# Reshaping a minibinder against a SUKH-3 immunity protein

Target, the SUKH-3 immunity protein of a bacterial toxin-antitoxin system: MQCLTKSQYSEWLRQYQIIEEPYSREEAHRMFRLQFEAPEYARAQSAVVRWLFRTFGKFDGALVVFSDWPLYEPDEMAIITGLRRGHGDRRNLIDAPGHLFGKHEEAEAIGHCYLALLFGWNVYLYLPSGAVTVQFWEGDLVDVWTGDKQLENSIREVAERFHLQIKP

Starting minibinder, 85 residues long: DKMRKLYEIMQDYRSNFSSSATRLFIELIKSMKRIKRDNPLDKEELLKLNFEENEDKFEEIEKLINEDQKKIFTISLLKVIEVVL

Predicted structure:
């Protein structure tokens, strides 16, 4: 895992032609959008994230951006700070809020997305393919953008498998 | 930019309030964010809805803080409204 500044992860997104923060972008309206309620139970939260990553296909990396870390509890901050320092980064989240995962770090990317559901964080997940972008909202909603209808259908099947309410 | 403003608001708030009052304030901010997400309303209508939906949180916070803290809470809340709504 490598921590990135705002400038660095914006460049990474531009390099892969990925729409940054699609919720607030008009060009994102061209994509298929799927919203479903997140599971409340920790074991289901972990399973849903793993099943989502299976729909993405071969893992070739990911970018995970935390957007509401000023609201984290002290123990939540200790966890994310510890993970960052375990990878040799001592910078504050204000200076380097991006988390870049390489092709051999899928389990760590899954783990960071699981923490977003567990603690009710607001987090964007981006893939270098640009095939899908996910926002984990406040621990209660999963919001998905994709240009691939087959991928939308596969993600819908994940939500249905876990009996999660899909928003109209 | 908004993240830096929110960080500064929270650092100031944490230094003036108990852990319980801080936790309730964080829950209030999260509720405001969800209400905005789920309701395509103008700022004035969102404010009315937030005061209605979060009345119990406002009452709980008021029980935990003294008169001097009420002034600081009001200032912090106005700053959060500007950033979130």
């Amino acid at each position: 895992m490598q921590c990135l500044t705002k400038s660095q992860y914006s460049e990474w997104l531009r390099q892969y032609q990925i729409i940054e923060e699609p919720y607030s972008r008009e060009e994102a309206h061209r994509m298929f959008r799927l919203q479903f309620e997140a599971p409340e139970y920790a074991r289901a939260q972990s399973a849903v994230v793993r099943w989502l990553f299976r729909t993405f296909g071969k893992f070739d990396g990911a970018l995970v951006v935390f957007s509401d870390w000023p609201l984290y509890e002290p123990d939540e901050m200790a966890i994310i700070t510890g993970l960052r320092r375990g990878h040799g980064d001592r910078r504050n989240l204000i200076d380097a809020p991006g988390h870049l995962f390489g092709k051999h770090e899928e389990a760590e990317a899954i783990g960071h997305c699981y923490l977003a559901l567990l603690f009710g964080w607001n987090v964007y997940l981006y893939l270098p393919s640009g095939a899908v972008t996910v926002q984990f909202w406040e621990g209660d909603l999963v919001d998905v953008w994709t240009g691939d209808k087959q991928l939308e259908n596969s993600i819908r099947e994940v939500a249905e498998r876990f009996h999660l309410q899909i928003k109209p | 930019d908004k993240m830096r403003k929110l960080y500064e608001i929270m650092q100031d708030y944490r230094s003036n309030f108990s852990s319980s009052a801080t936790r309730l304030f964080i829950e209030l901010i999260k509720s405001m964010k969800r209400i905005k997400r789920d309701n395509p309303l103008d700022k004035e209508e969102l404010l009315k809805l937030n005061f209605e939906e979060n009345e119990d949180k406002f009452e709980e916070i008021e029980k935990l803080i003294n008169e001097d803290q009420k002034k600081i809470f009001t200032i912090s809340l106005l700053k959060v409204i500007e950033v979130v709504l």

The site had two neighboring parts. The target's Trp69, Pro70, Leu71 and Ile94 formed a hydrophobic patch, met by the binder's first helix and part of its second. Farther along, the second helix faced the target's acidic Asp68, Glu138 and Asp140, together with Trp137 and Leu141.

All structures here were computed, and every verdict on binding came from those models rather than from experiment. Each round introduced mutations into the parent, meaning the best design up to that point.

## The first helix and the Pro70 patch

Round 1 combined M3R, Y7L and K33E. The binder's Met3 had rested on the target's Pro70, Tyr7 on Trp69, Pro70 and Ile94, and Lys33 had formed salt bridges with Asp68 and Glu138. Compared with the parent, the trio was predicted to reduce affinity sharply. No reliable complex emerged. Placing a carboxylate beside two acidic residues was a plausible cause, but so was disturbing the hydrophobic contacts.

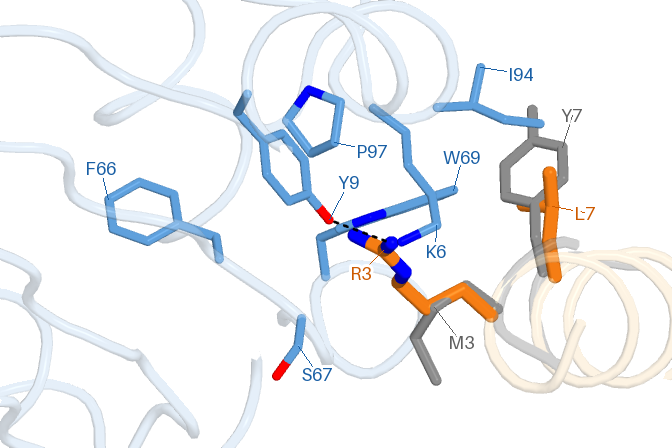
M3R and Y7L near the target's Trp69 and Ile94, with old side chains gray, new ones orange and target residues blue. Each close-up shows one of several predicted models, with close polar atoms joined by dashes; the discussion ignores those that don't recur across predictions.

Round 2 made M3S, D38H and E55A. Of the original residues, only Met3, on Pro70, had touched the target consistently. The set likely favored complex formation and became the parent. Ser3 hydrogen-bonded to the target's Ser67 backbone, while His38 hydrogen-bonded to Asp140 and lay against Leu141. Ala55 made no lasting contact, and the binder's Arg23 and Arg37 each gave up a salt bridge. Removing a negative charge near Asp140 may have helped, though no mutation was tested separately.

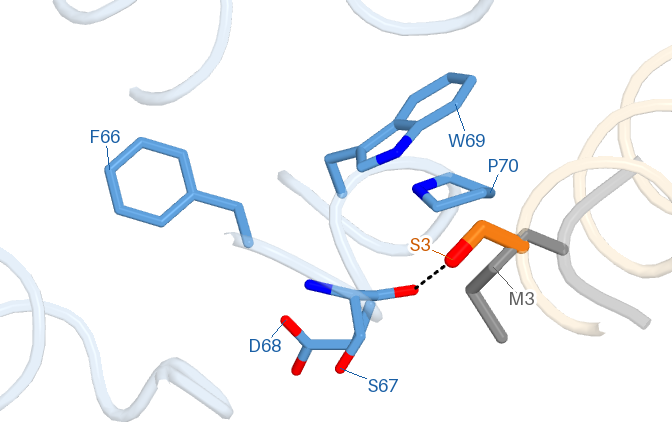
M3S beside the target's Ser67, Trp69 and Pro70.

Round 3 tried S3V alone, replacing the serine that bonded to the Ser67 backbone. There was reason to expect stronger binding, and the variant took over as parent. Val3 nestled against the target's Ser67, Trp69 and Pro70. Compact nonpolar packing apparently outweighed a hydrogen bond for which water could compete.

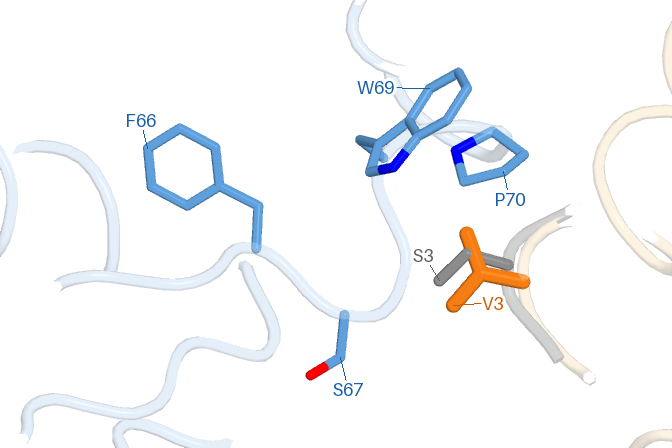
S3V among the target's Phe66, Ser67, Trp69 and Pro70.

## Both helices across the site

Round 4 brought R23F, I29V and R37L. The binder's Arg23 had grazed the target's Glu73, and Ile29 had touched Leu71. Arg37 had lain across Tyr23, Trp137 and Leu141, bonding to Gln135 and pairing with Asp143 despite the target's nearby Arg33. Against the parent, the variant likely lost on binding by a wide margin. Phe23 met Glu73, Val29 still reached Leu71, and Leu37 kept the packing but none of the polar bonds, whose loss may have contributed.

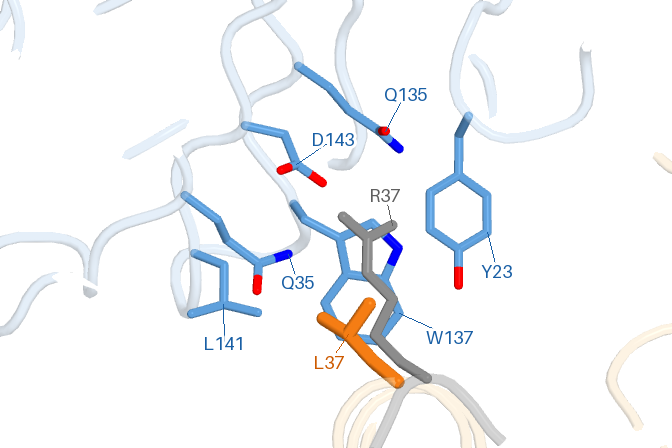
R37L with the target's Tyr23, Gln135, Trp137, Leu141 and Asp143.

Round 5 introduced Y7W, M10V and K30L. Tyr7 had covered the target's Trp69, Pro70 and Ile94, Met10 had contacted Pro70 and Leu71, and Lys30 had only brushed Glu138. With these mutations, binding would probably be severely compromised. The binder adopted a different pose, in which none of the new residues held a contact. The patch may have demanded a particular shape as well as hydrophobicity.

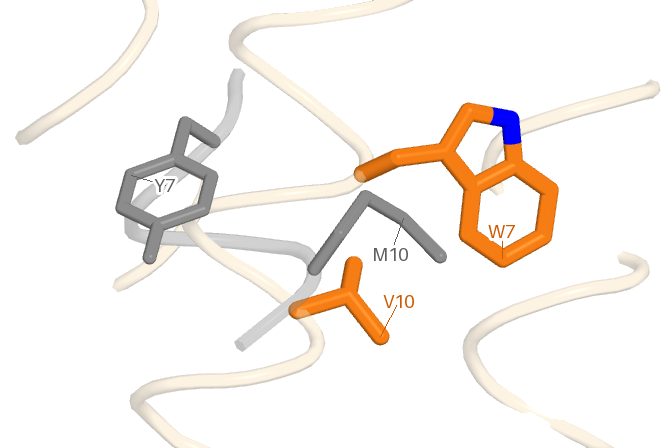
Y7W and M10V, with the old binder laid onto the new pose and no target residue close enough to draw.

Round 6 grouped Y7K, I26T and R34K. Besides Tyr7 on its patch, these replaced Ile26, which leaned on the target's Leu71, and Arg34, which touched Trp137 and formed a salt bridge with Asp140. The group was predicted to lower affinity greatly, and modelling gave no trustworthy pose. Two nonpolar contacts had received charged or polar replacements, which are generally costly to bury.

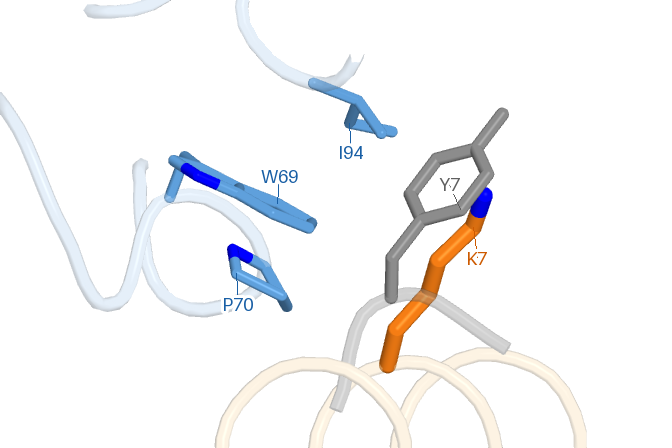
Y7K beside the target's Trp69, Pro70 and Ile94.

Round 7 tested R37G by itself, removing the side chain that stretched across the target's Trp137 to Gln135 and Asp143. It likely disfavored complex formation strongly. The binder could no longer be placed with confidence, suggesting that this parent depended on the arginine's packing and polar bonds.

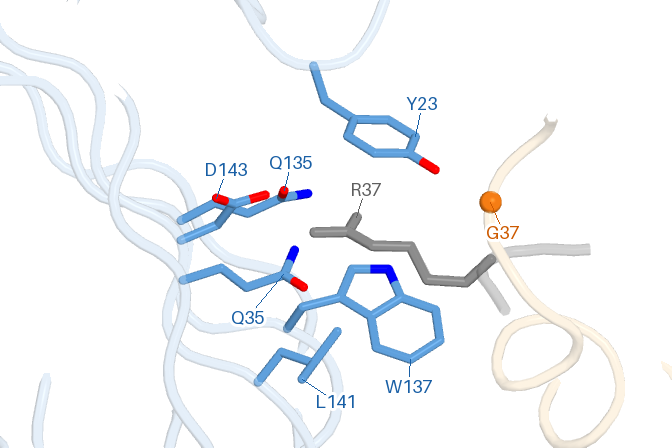
R37G, laid onto the earlier design's pose, near the target's Tyr23, Trp137 and Asp143.

Round 8 joined L6V, R14N and K30R. Leu6 had sat on the target's Pro70 and Leu71, Arg14 had bonded to the Pro70 backbone, and Lys30 had skimmed Glu138. Much weaker binding was to be expected. Arg30 gained a bond to the Leu71 backbone and a salt bridge with Glu76, but Val6, Asn14 and the unchanged Met10 all lacked contact with Pro70. The new polar bonds apparently could not repay the loosened grip on that proline.

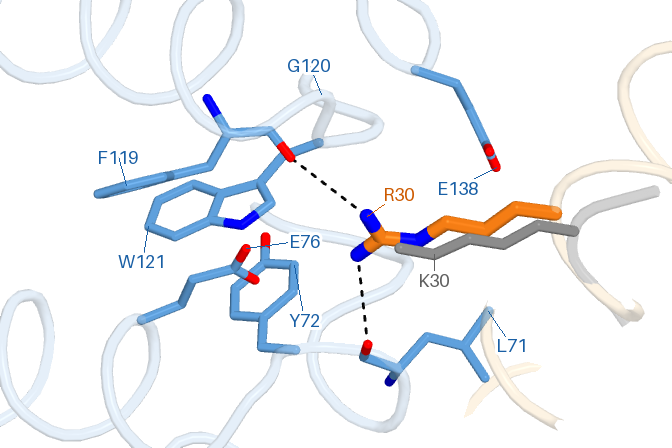
K30R near the target's Leu71, Glu76 and Glu138.

## The second helix and the acidic surface

Round 9 made S31E, at a binder position without steady target contact. Against the parent, it likely lost heavily on binding. Glu31 made no contact either, yet Arg37 let go of the target's Gln135, and His38 of Asp140 and Leu141. Added negative charge near an acidic surface might have acted indirectly.

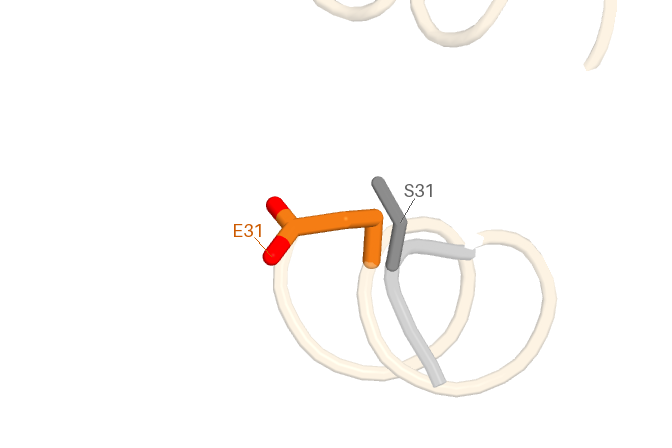
S31E, with no target residue close enough to draw.

Round 10 tried K33Y, replacing the lysine that paired with the target's Asp68 and Glu138. If this mutation were made alone, binding would probably be compromised. Tyr33 made only glancing contact with Leu71 and Glu138. The binder's Arg37 picked up salt bridges to Glu138 and Asp140, but Arg34 lost packing on Trp137 and Asp140. In this setting, the ring seemed too loosely seated to make up for the lysine's salt bridges.

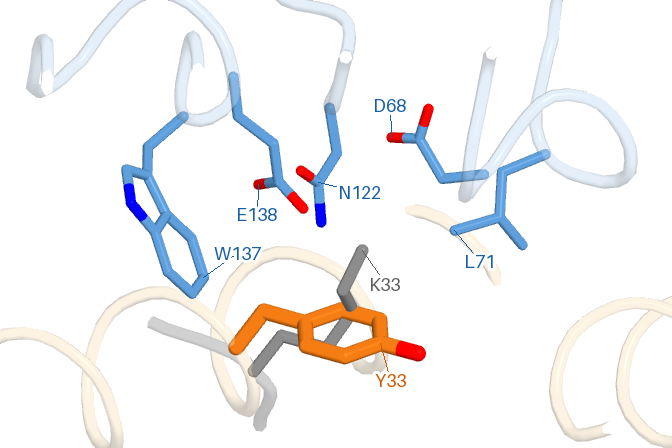
K33Y among the target's Asp68, Leu71 and Glu138.

Round 11 made L28I, where the binder's leucine had no regular contact with the target. It was predicted to reduce affinity. Ile28 also stayed clear of the target, so the contacts offered no explanation.

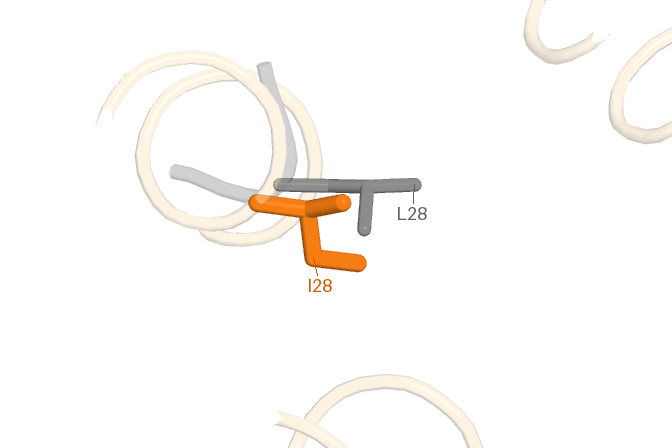
L28I, with no target residue near enough to show.

Round 12 combined K33Y, R37G and N50V. Lys33 had paired with the target's Asp68 and Glu138, Arg37 had spanned Tyr23, Trp137 and Leu141 while bonding to Gln135 and Asp143, and Asn50 had made no steady contact. Together they likely favored complex formation, giving a new parent. Tyr33 now packed against Asp68 and Glu138, the Gly37 backbone bonded to Gln35, and Val50 remained out of contact. The binder's Arg4 and Lys30 gained bonds to the backbones of Ile94 and Gly120, although Arg34 lost its Asp140 salt bridge.

K33Y and R37G had each lost alone on the same parent. Perhaps glycine let the helix approach closely enough to seat the tyrosine, but a contribution from N50V could not be excluded.

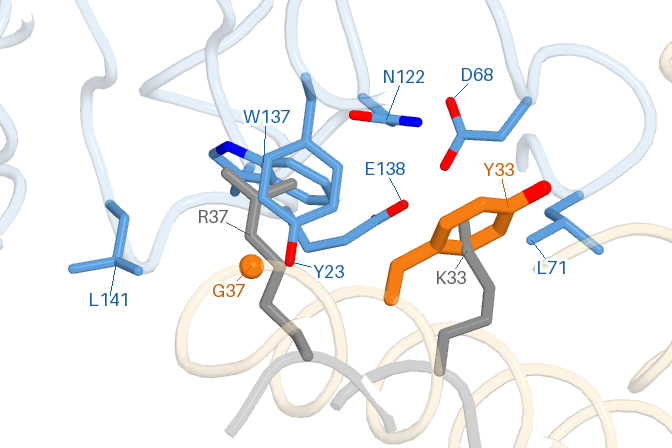
R37G and K33Y with the target's Tyr23, Asp68, Trp137 and Glu138.

## Around Glu138 and Leu71

Round 13 introduced D1Q, K30M and G37V. Asp1 had scarcely touched the target's Lys6, Lys30 had bonded to the Gly120 backbone and paired with Glu138, and the Gly37 backbone had met Gln35. There was reason to expect far weaker binding, and no dependable pose was found. Methionine could not reproduce the lysine's polar bonds, and valine may have obstructed a close approach.

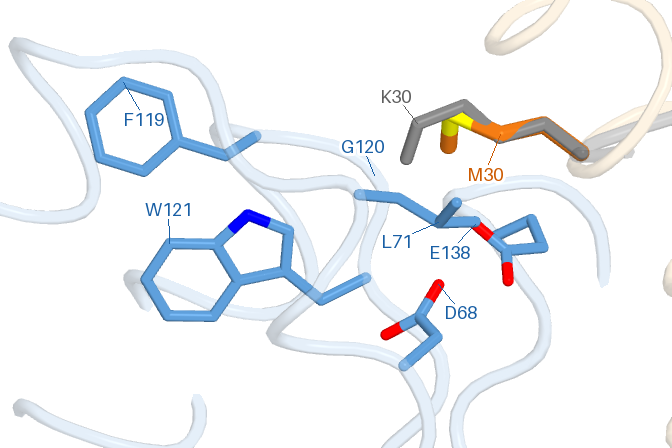
K30M, laid onto the earlier design's pose, near the target's Gly120 and Glu138.

Round 14 made M10R, I26V and Y33F. Met10 had contacted the target's Pro70 and Leu71, Ile26 had touched Leu71, and Tyr33 had lain on Asp68 and Glu138. Against the parent, the set likely lost on binding. Arg10 traded packing for a bond to the Pro70 backbone, Val26 still met Leu71, and Phe33 touched Leu71 and Glu138. The binder's Arg4, Arg14 and Arg34 lost their bonds to the target's backbone, suggesting a poorer fit overall.

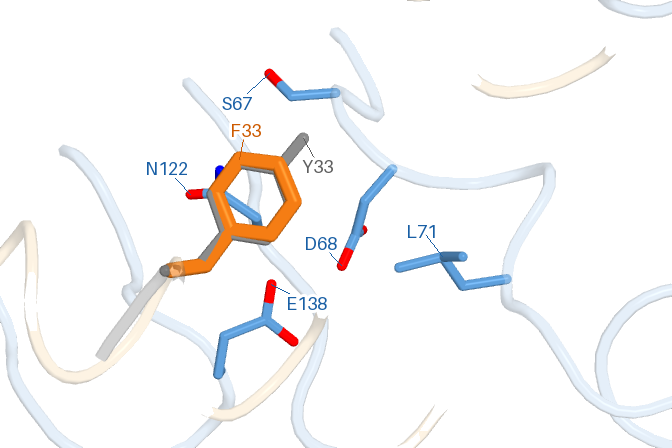
Y33F beside the target's Asp68, Leu71 and Glu138.

Round 15 tested L6H alone, replacing the leucine that packed against the target's Asp68, Pro70 and Leu71. With this mutation, binding would probably be badly compromised. The model produced no convincing complex, perhaps because a flat, polar ring fitted poorly where an aliphatic side chain had been.

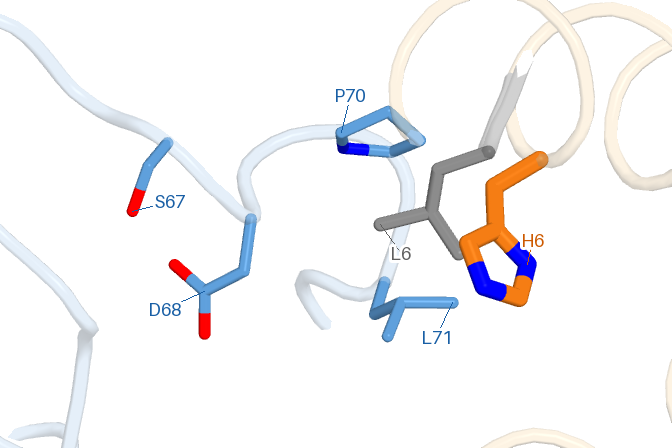
L6H near the target's Asp68, Pro70 and Leu71.

## What the target favors

The best design came from round 12 and carried M3V, K33Y, R37G, D38H, N50V and E55A. Its interface was modelled with confidence, and it was predicted to bind far better than the starting design.

Final sequence: DKVRKLYEIMQDYRSNFSSSATRLFIELIKSMYRIKGHNPLDKEELLKLVFEENADKFEEIEKLINEDQKKIFTISLLKVIEVVL

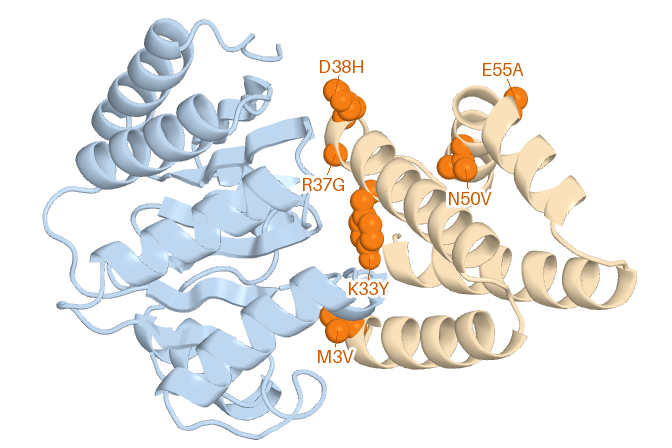
The final complex, with the target pale blue, the binder pale orange and side chains that differ from the start as orange spheres.

The predictions favored close nonpolar packing over the target's Trp69, Pro70, Leu71 and Ile94, supplied by the binder's Val3, Leu6, Tyr7, Met10, Ile26 and Ile29. Valine beat serine at position 3, and histidine fared badly at position 6. Every variant that replaced Tyr7 lost, though each carried other mutations. The binder's Arg4 and Arg14 bordered this patch with hydrogen bonds to the target's backbone.

Toward the target's Glu138 and Asp140, the models favored basic or hydrogen-bonding side chains, namely the binder's Lys30, Arg34 and His38. Binder positions 33 and 37 appeared coupled: lysine with arginine served well, and tyrosine with glycine, alongside Val50, served better. The predictions argued against making either of those swaps alone, against polar replacements for the large side chains on Pro70 and Leu71, and against adding negative charge to the second helix near the acidic surface.